# Substitutions in an antibody Fv against an ASCH domain-containing protein

The target is an ASCH domain-containing protein from Hyphomicrobiales.

Target sequence: MAHVRAQIRAWLAMNLTGSAEAGKNVYEQRTLPLSKQDVPALIFSVQGERVTTIDLSSRQQRIVTVRVTAVVKGDNATGSDTLDALGAFVEEKIAATPKLGGFVKYYEYLGSNFAFNSDGERTLCMLSMDFALAVFTRREDPETAI

Starting Fv, numbered sequentially along each chain: VH: QVQLQESGPGLVKPSETLSLTCTVSGGSIGSGIHAWGWIRQPPGKGLEWIGSIRNPRDTDYNPSLKSRVTISVDTSKNQFSLKMNSMTAADTAVYYCARSSILIPRRPGQKPSFYFDYWGQGTLVTVSS VL: QSALTQPPSVSGAPGQRVAISCTGSSAYIGADTSVHWYQQLPRTAPKLLIYGNSKRPSGVPDRFSGSQSGTSASLVITGLQPEDEADYFCQSLGRNPIIFVFGTGTKVTVL

Predicted structure:
């Protein structure tokens, strides 16, 4: 059994794979750059977690923040359309996890940011989306979501 | 601890539809961290992937079989199913269900991969008059 | 033509080393791919033996090892034992992310 953070990473990889735009170009990484052959892509990472004891028992609420970044090549119009399509795909997949009996009990979409090449060329366009995912565990068993 | 068990008829007439069900125990099919696949093996021959389902909207099929195969999931029963139309003698095989896990790359230039970490025992399906 | 080709059979005496190749085009085996291996004992289901080219799941003896180079992958069994007599299959993904391809299979015979 793996830590619930590792289970979240597995869930992201499994469920973010297969978009029309990025296909199998789904990566877990902290650092760019990507090669031209790797885009369009979705990149995911666990940014951190906040743990709170939620009652008198040993139960813990884990709020795990994840970031999903869509990366594309293109001009302003084409790049924005592709980023928005990938963004919709990501939002729909995250929204489905509580409905599919997933170990994530609820989530919050925290916001998104766009980034472009600062040299005036639009060789890479990026949309980063942050989500807070709620998972519950017992203090002594961080590998079992309850 | 995860166990998969195939069920369905062992004999199918030519041109009819095969219907198989895989029951999963020791884990939730709806967790979203695995895919669920069907693989077949003709007697004395190799393995052929038929298709896999990640969730009700994400189903992948072997292109050579896609026109006659449907895979579905029932999360309330913790089961997934295979339907294969227009069976012929060439479809006689042991049919396996299996769980697939993802291997995640941490570097650019490598791609996700999938492997089957748990298999059912298999069920022989014979296509004969 | 199968996408992944293996020798039909290999054999060795107990204690010997045997190697099984899995060869494919760059579409199936290359620098950005992973090859997985399955053992199928007589009259049983396949079992995961090696994943990610070289990783062993819990319970698989260290006499089993895997590697990948170029368009070829290899499964090596050292210290061959009678219970290793089985069929062995490699597996990769095709160019599309969810198309599984299996090798042609290799029967290992222990003499």
């Amino acid at each position: 059994m793996a830590h619930v953070r590792a289970q979240i990473r597995a869930w992201l990889a499994m469920n973010l794979t297969g978009s029309a735009e990025a296909g199998k170009n789904v990566y877990e990484q902290r650092t760019l750059p990507l090669s031209k052959q790797d885009v369009p892509a979705l990149i995911f990472s666990v940014q951190g977690e906040r743990v709170t004891t939620i009652d008198l028992s040993s139960r813990q609420q884990r709020i795990v923040t994840v970031r999903v970044t869509a990366v594309v090549k293109g001009d302003n119009a084409t790049g924005s359309d592709t980023l928005d399509a990938l963004g919709a795909f990501v939002e729909e997949k995250i929204a489905a996890t509580p409905k599919l009996g997933g170990f994530v009990k609820y989530y919050e979409y925290l916001g998104s940011n766009f980034a472009f090449n600062s040299d005036g060329e639009r060789t890479l366009c990026m949309l980063s989306m942050d989500f807070a995912l709620a998972v519950f565990t017992r203090r002594e068993d961080p590998e079992t979501a309850i | 601890q995860v166990q998969l068990q195939e069920s369905g008829p062992g004999l199918v007439k030519p041109s009819e539809t095969l219907s198989l069900t895989c029951t999963v125990s020791g884990g939730s099919i709806g967790s979203g961290i695995h895919a669920w696949g069907w693989i077949r093996q003709p007697p004395g021959k190799g393995l052929e992937w038929i298709g896999s389902i990640r969730n009700p909207r994400d189903t992948d099929y072997n292109p050579s079989l896609k026109s006659r195969v449907t895979i579905s999931v029932d999360t309330s029963k913790n089961q997934f199913s295979l339907k294969m139309n227009s069976m012929t003698a060439a479809d006689t095989a042991v049919y396996y269900c299996a769980r697939s896990s993802i291997l995640i790359p941490r570097r650019p230039g490598q791609k996700p991969s999938f492997y089957f970490d748990y298999w059912g025992q298999g069920t022989l399906v014979t296509v004969s008059s | 033509q199968s996408a992944l080709t293996q020798p039909p059979s290999v054999s060795g005496a107990p204690g010997q080393r045997v190697a099984i190749s899995c060869t494919g085009s760059s579409a199936y085996i290359g620098a950005d791919t992973s090859v997985h291996w399955y053992q199928q004992l007589p009259r049983t289901a396949p079992k995961l033996l090696i994943y990610g080219n070289s990783k062993r799941p819990s319970g698989v003896p260290d006499r089993f090892s895997g590697s990948q180079s170029g368009t070829s992958a290899s499964l090596v069994i050292t210290g061959l034992q009678p219970e290793d007599e089985a069929d062995y299959f490699c597996q990769s993904l095709g160019r599309n992310p969810i198309i599984f391809v299996f090798g042609t299979g290799t029967k290992v015979t222990v003499l």

All structures and binding effects described here are predicted by computation, not measured by experiment.

## Heavy R54G

Heavy R54G, in CDR-H2, is predicted to be strongly deleterious. The arginine donates hydrogen bonds to the backbone of target M14 and T17 while resting against M14. Glycine has no side chain to do either, which probably explains why the variant cannot be placed reliably on the target. The starting design remains the reference, the best design so far.

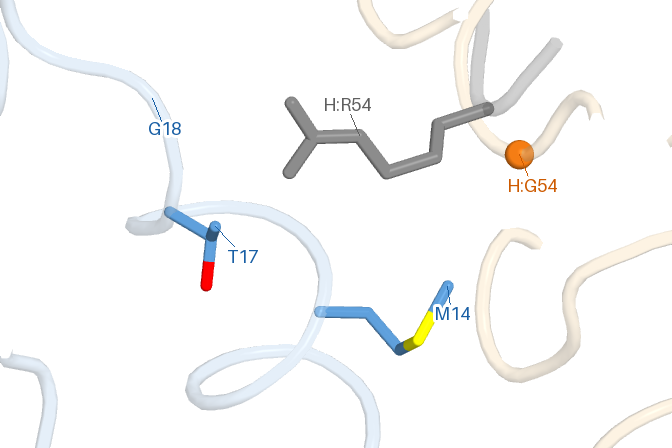
Heavy R54G, with the old side chain in gray, the new residue in orange, and target M14, T17 and G18 in blue. These views use one predicted model apiece and draw its polar contacts as dashes; only those that persist from model to model count as bonds in the text.

## Light P97K

Light P97K, in CDR-L3, is predicted to be beneficial. The proline makes no lasting contact, and the lysine only grazes target K24, but neighboring light I98 now settles against target T17. Since two lysines are unlikely to attract, the benefit may come from freeing the loop of proline's backbone constraint. This variant becomes the reference.

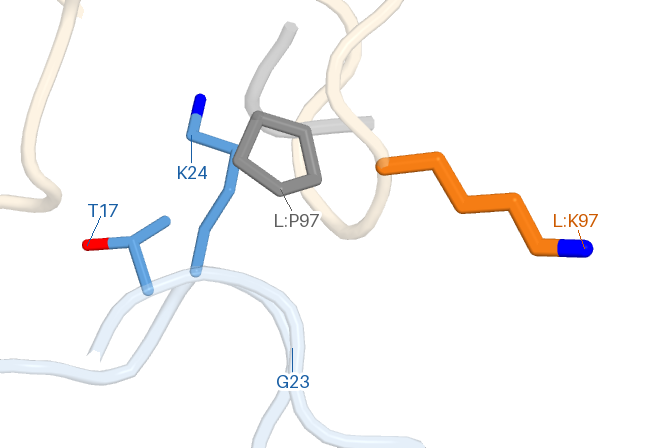
Light P97K with target T17, G23 and K24.

## Heavy S31G and G32N, light L93E

Combining heavy S31G and G32N with light L93E is predicted to be neutral. In CDR-H1, position 31 stays loosely engaged, while position 32 trades its backbone hydrogen bond to target N15 for glancing contacts. Light E93 keeps the leucine's packing against target K24 and adds a salt bridge. The gain and the loss may cancel. The reference is unchanged.

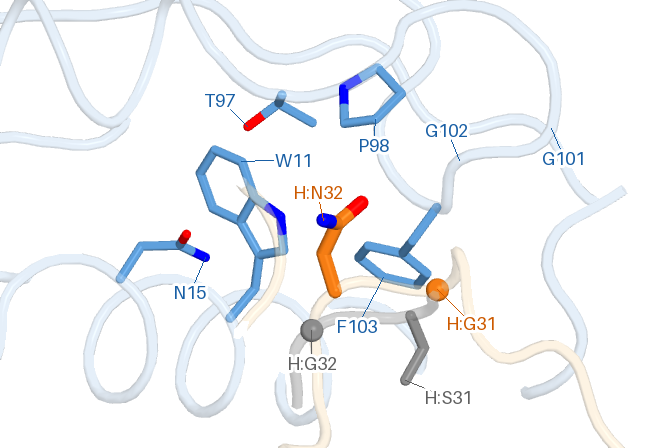
Heavy S31G and G32N with target W11, N15, T97 and F103.

## Heavy I102M

In CDR-H3, heavy I102M is predicted to be harmless but brings no advantage. Methionine lies against target A13 and M14 as isoleucine does, suggesting that this nonpolar patch accepts either shape. Elsewhere, light R95 gains a backbone hydrogen bond to target K24, and heavy P112 loses its packing with target V26. The reference keeps isoleucine.

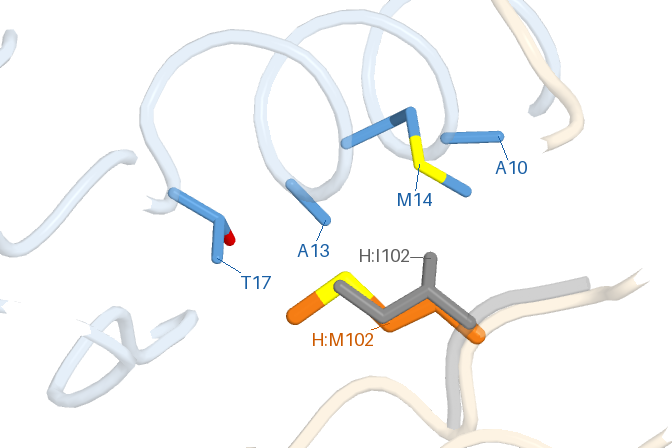
Heavy I102M with target A10, A13, M14 and T17.

## Heavy I104W

The heavy I104W variant is expected to be a weaker binder. Isoleucine meets target A13, and tryptophan reaches A10 as well. Heavy P105 also gains contact with target Y27, and heavy R106 no longer sits near the like charge of target R9. These apparently favorable changes do not explain the result, though the large ring may be awkward to accommodate. The substitution is dropped.

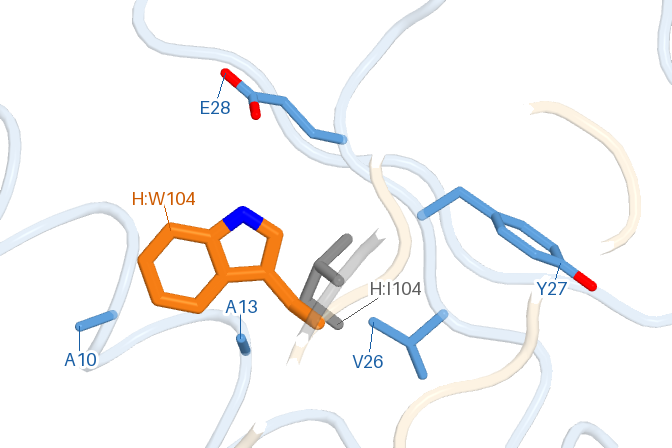
Heavy I104W with target A10, A13, Y27 and E28.

## Heavy G32N, light R95K

Together, heavy G32N and light R95K are predicted to be harmful. Here heavy N32 preserves the backbone hydrogen bond to target N15, and light K95 brushes target K24 just as arginine does. The contacts offer no explanation, and neither substitution can be singled out. The reference stands.

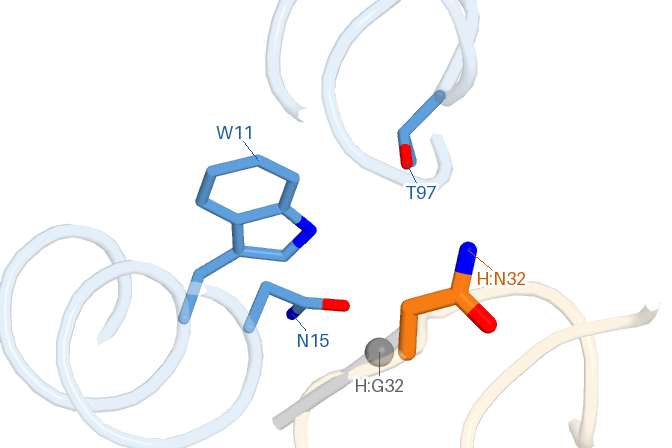
Heavy G32N with target W11, N15 and T97.

## Heavy I33E, light I98T

Pairing heavy I33E with light I98T is predicted to be deleterious. Heavy I33 nestles against target A10, W11 and F103, whereas glutamate meets Q7 and F103. Light I98 packs against target T17, which the shorter threonine hardly reaches. Both substitutions make a contacting side chain more polar, so lost hydrophobic packing is a plausible cause. Neither is kept.

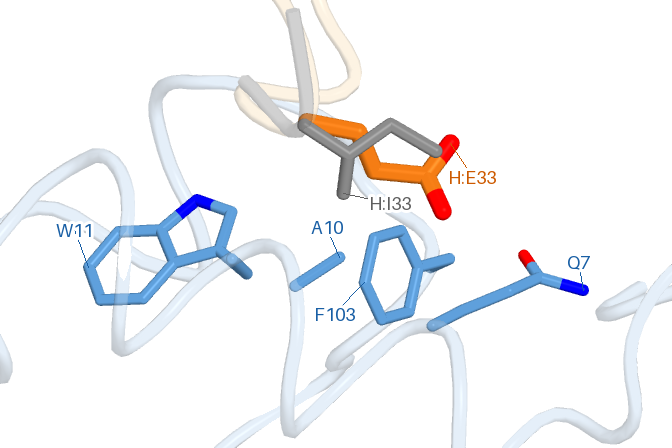
Heavy I33E with target Q7, A10, W11 and F103.

## Heavy G32R and F114W, light I98L

With heavy G32R, heavy F114W and light I98L, the Fv is expected to be a much weaker binder. Heavy R32 lies along target W11, T97 and L100 but lacks the hydrogen bond to N15. Heavy W114 retains phenylalanine's contacts with target M14 and T17, while light L98 lets go of T17.

The binder also shifts, drawing CDR-H3 against target R9 and A10 and parting heavy I33 from target F103. Added bulk may be displacing it, although the individual effects cannot be separated. The reference is retained.

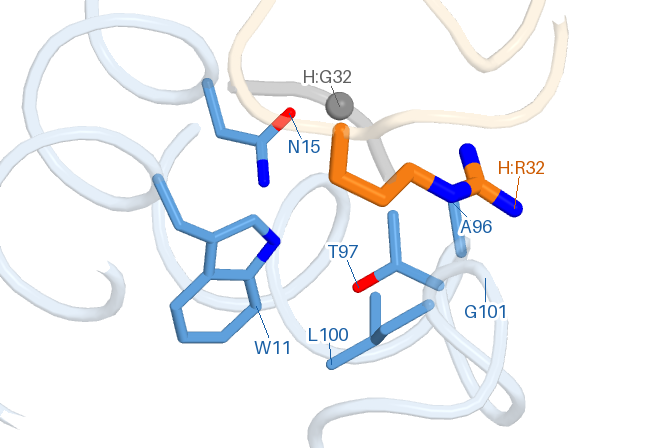
Heavy G32R with target W11, N15, T97 and L100.

## Heavy G30V and I102F, light R95I

Heavy G30V, heavy I102F and light R95I are jointly predicted to be very harmful. In the reference, heavy G30 and light R95 only skim target G101 and K24, respectively, while heavy I102 sits against target A13 and M14. The variant yields no dependable complex, so its contacts are unknown. A rigid ring might crowd the target helix, or valine might distort CDR-H1. All three are discarded.

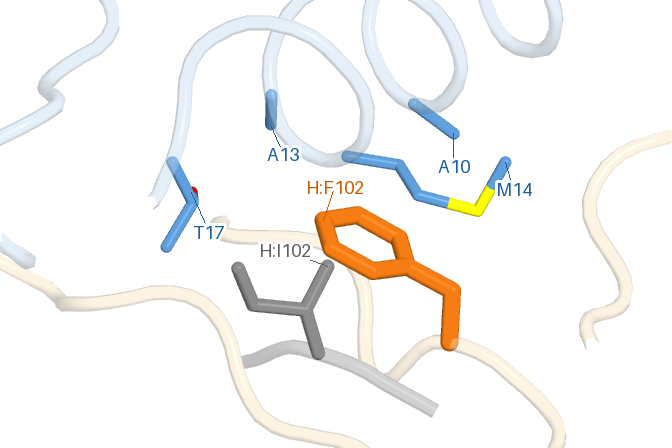
Heavy I102F with target A10, A13, M14 and T17.

## Heavy H34Y and I102V

Heavy H34Y with I102V is predicted to be helpful. Tyrosine, like histidine, makes only marginal contact with target M14. Valine rests on target A10, where isoleucine rests on A13 and M14. Further along CDR-H3, heavy I104, K111 and P112 gain packing with target R9, N25 and A13, respectively. The smaller side chain may let the loop seat better, though tyrosine could also contribute. Both substitutions enter the reference.

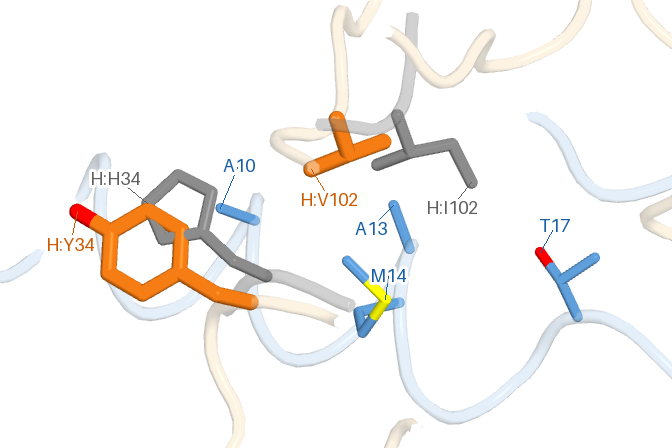
Heavy H34Y and I102V with target A10, A13, M14 and T17.

## Heavy I29V and R106S, light L93E

The variant carrying heavy I29V, heavy R106S and light L93E is expected to be a stronger binder. Heavy position 29 has no persistent contact before or after. Heavy S106 removes a positive charge near target R9 and lightly touches target T31. Light E93 turns a faint contact with target K24 into packing and a salt bridge.

Heavy G109 also gains a hydrogen bond between its backbone and that of target T31, while heavy I33 and I104 give up some packing. Better charge complementarity is a reasonable explanation, but no substitution is isolated, and the earlier combination containing light L93E is predicted to be neutral. This variant becomes the reference.

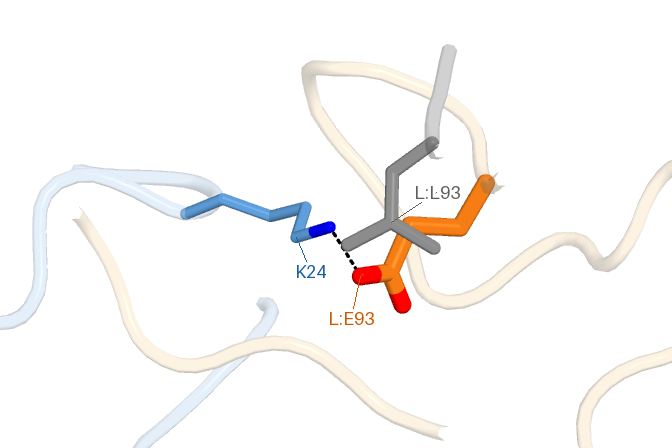
Light L93E with target K24.

## Heavy S31L, A35Q and R107G

Heavy S31L, A35Q and R107G together are predicted to be deleterious. Leucine packs against target F103 but loses serine's main-chain hydrogen bond to it. Glutamine preserves alanine's contact with target M14, and position 107 still grazes target T31. Packing is redistributed elsewhere, and the bond between heavy G109 and target T31 disappears. The new packing apparently fails to repay the lost backbone bonds. None is carried forward.

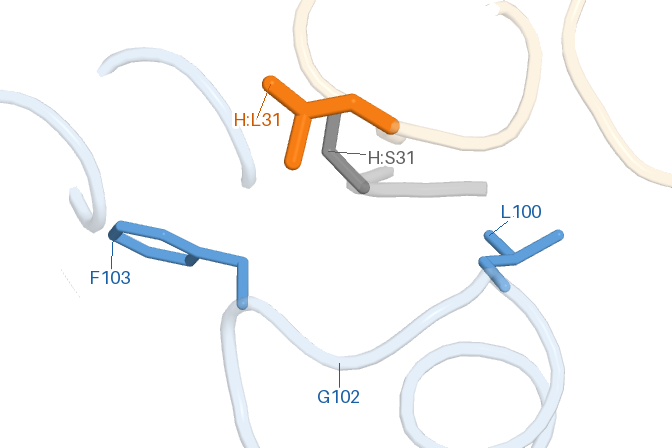
Heavy S31L with target L100, G102 and F103.

## Heavy N55H

Heavy N55H is predicted to be harmful. Asparagine sits loosely by target N15, A96, T97 and L100, whereas histidine presses on L100. Heavy I104 and light I98 gain packing, but heavy K111 loses its hydrogen bond to target N25. The ring may nudge the binder enough to disturb that bond. Asparagine stays in the reference.

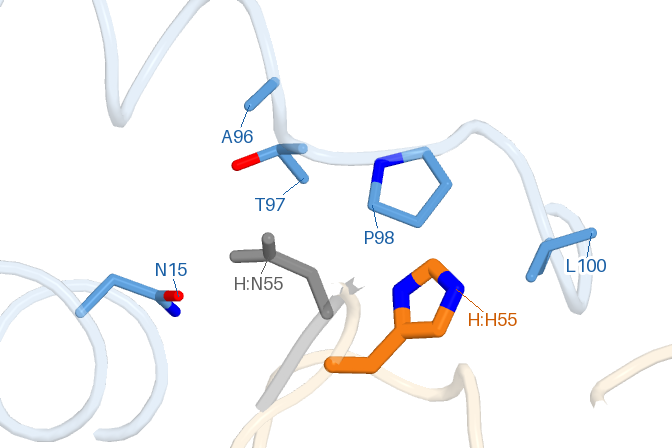
Heavy N55H with target N15, A96, T97 and L100.

## Heavy S31F, V102S and R107Y

Introducing heavy S31F, V102S and R107Y is expected to give a far weaker binder. Phenylalanine forfeits the main-chain bond to target F103 and only skims K99 and G101. Valine's packing with target A10 and A13 gives way to serine's with A10 and M14, plus a hydrogen bond to the A10 backbone. Tyrosine loses arginine's slight contact with target T31.

Despite gains at heavy G32 and F114, heavy I104 and K111 lose packing with target E28 and N25, respectively. These losses, and the cost of burying a hydroxyl on a nonpolar patch, may outweigh the new contacts. The reference does not change.

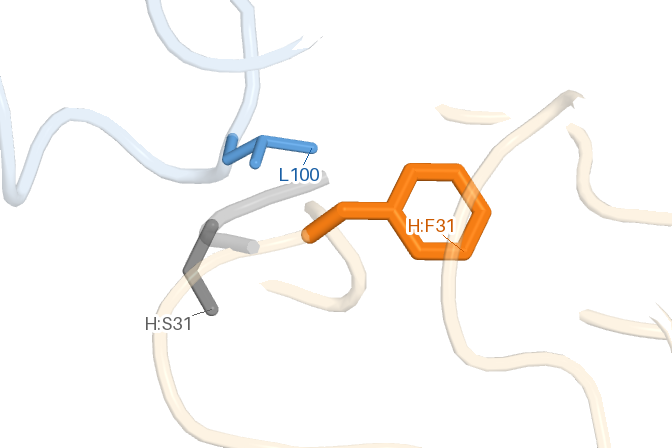
Heavy S31F with target L100, the old binder superimposed on the new pose.

## The resulting design

The best design carries heavy I29V, H34Y, I102V and R106S with light L93E and P97K. It is expected to be a much stronger binder than the starting Fv, and its interface is modelled with confidence.

Final sequence: VH: QVQLQESGPGLVKPSETLSLTCTVSGGSVGSGIYAWGWIRQPPGKGLEWIGSIRNPRDTDYNPSLKSRVTISVDTSKNQFSLKMNSMTAADTAVYYCARSSVLIPSRPGQKPSFYFDYWGQGTLVTVSS VL: QSALTQPPSVSGAPGQRVAISCTGSSAYIGADTSVHWYQQLPRTAPKLLIYGNSKRPSGVPDRFSGSQSGTSASLVITGLQPEDEADYFCQSEGRNKIIFVFGTGTKVTVL

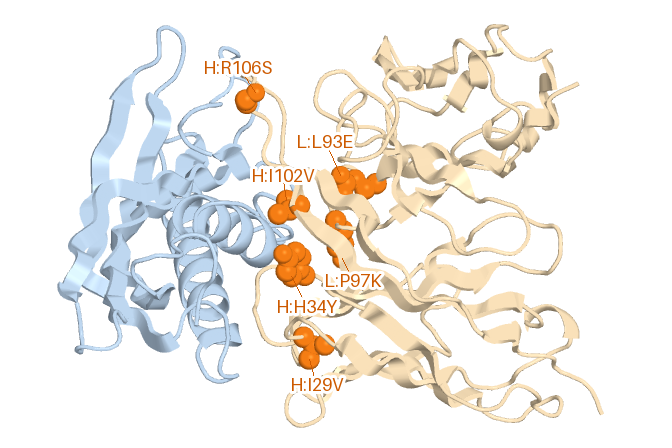
The final complex, with the target in pale blue, the binder in pale orange, and side chains that differ from the start as orange spheres.

## What the predictions favor

Along target A10 to T17, the predictions favor nonpolar packing from heavy I33, A35, V102, P112 and F114 and light I98. At heavy 102, valine, isoleucine and methionine appear acceptable, while phenylalanine and serine occur only in strongly disfavored combinations.

Hydrogen bonds surround this patch. Arginine is strongly preferred to glycine at heavy 54, where it engages the target backbone, and heavy K111 bonds to target N25. The backbones of heavy S31, G32 and G109 bond to target F103, N15 and T31, respectively, and small residues seem safest at heavy 31 and 32.

Acidic side chains suit the target's lysines: light E93 pairs with target K24, and heavy D58 with target K93. The favored design also has an uncharged heavy 106 and lysine in place of proline at light 97.

The predictions argue against tryptophan at heavy 104, histidine at heavy 55, and making heavy 33 and light 98 polar together. Extra bulk tends to fare poorly even when it adds contacts, particularly where an existing hydrogen bond is lost.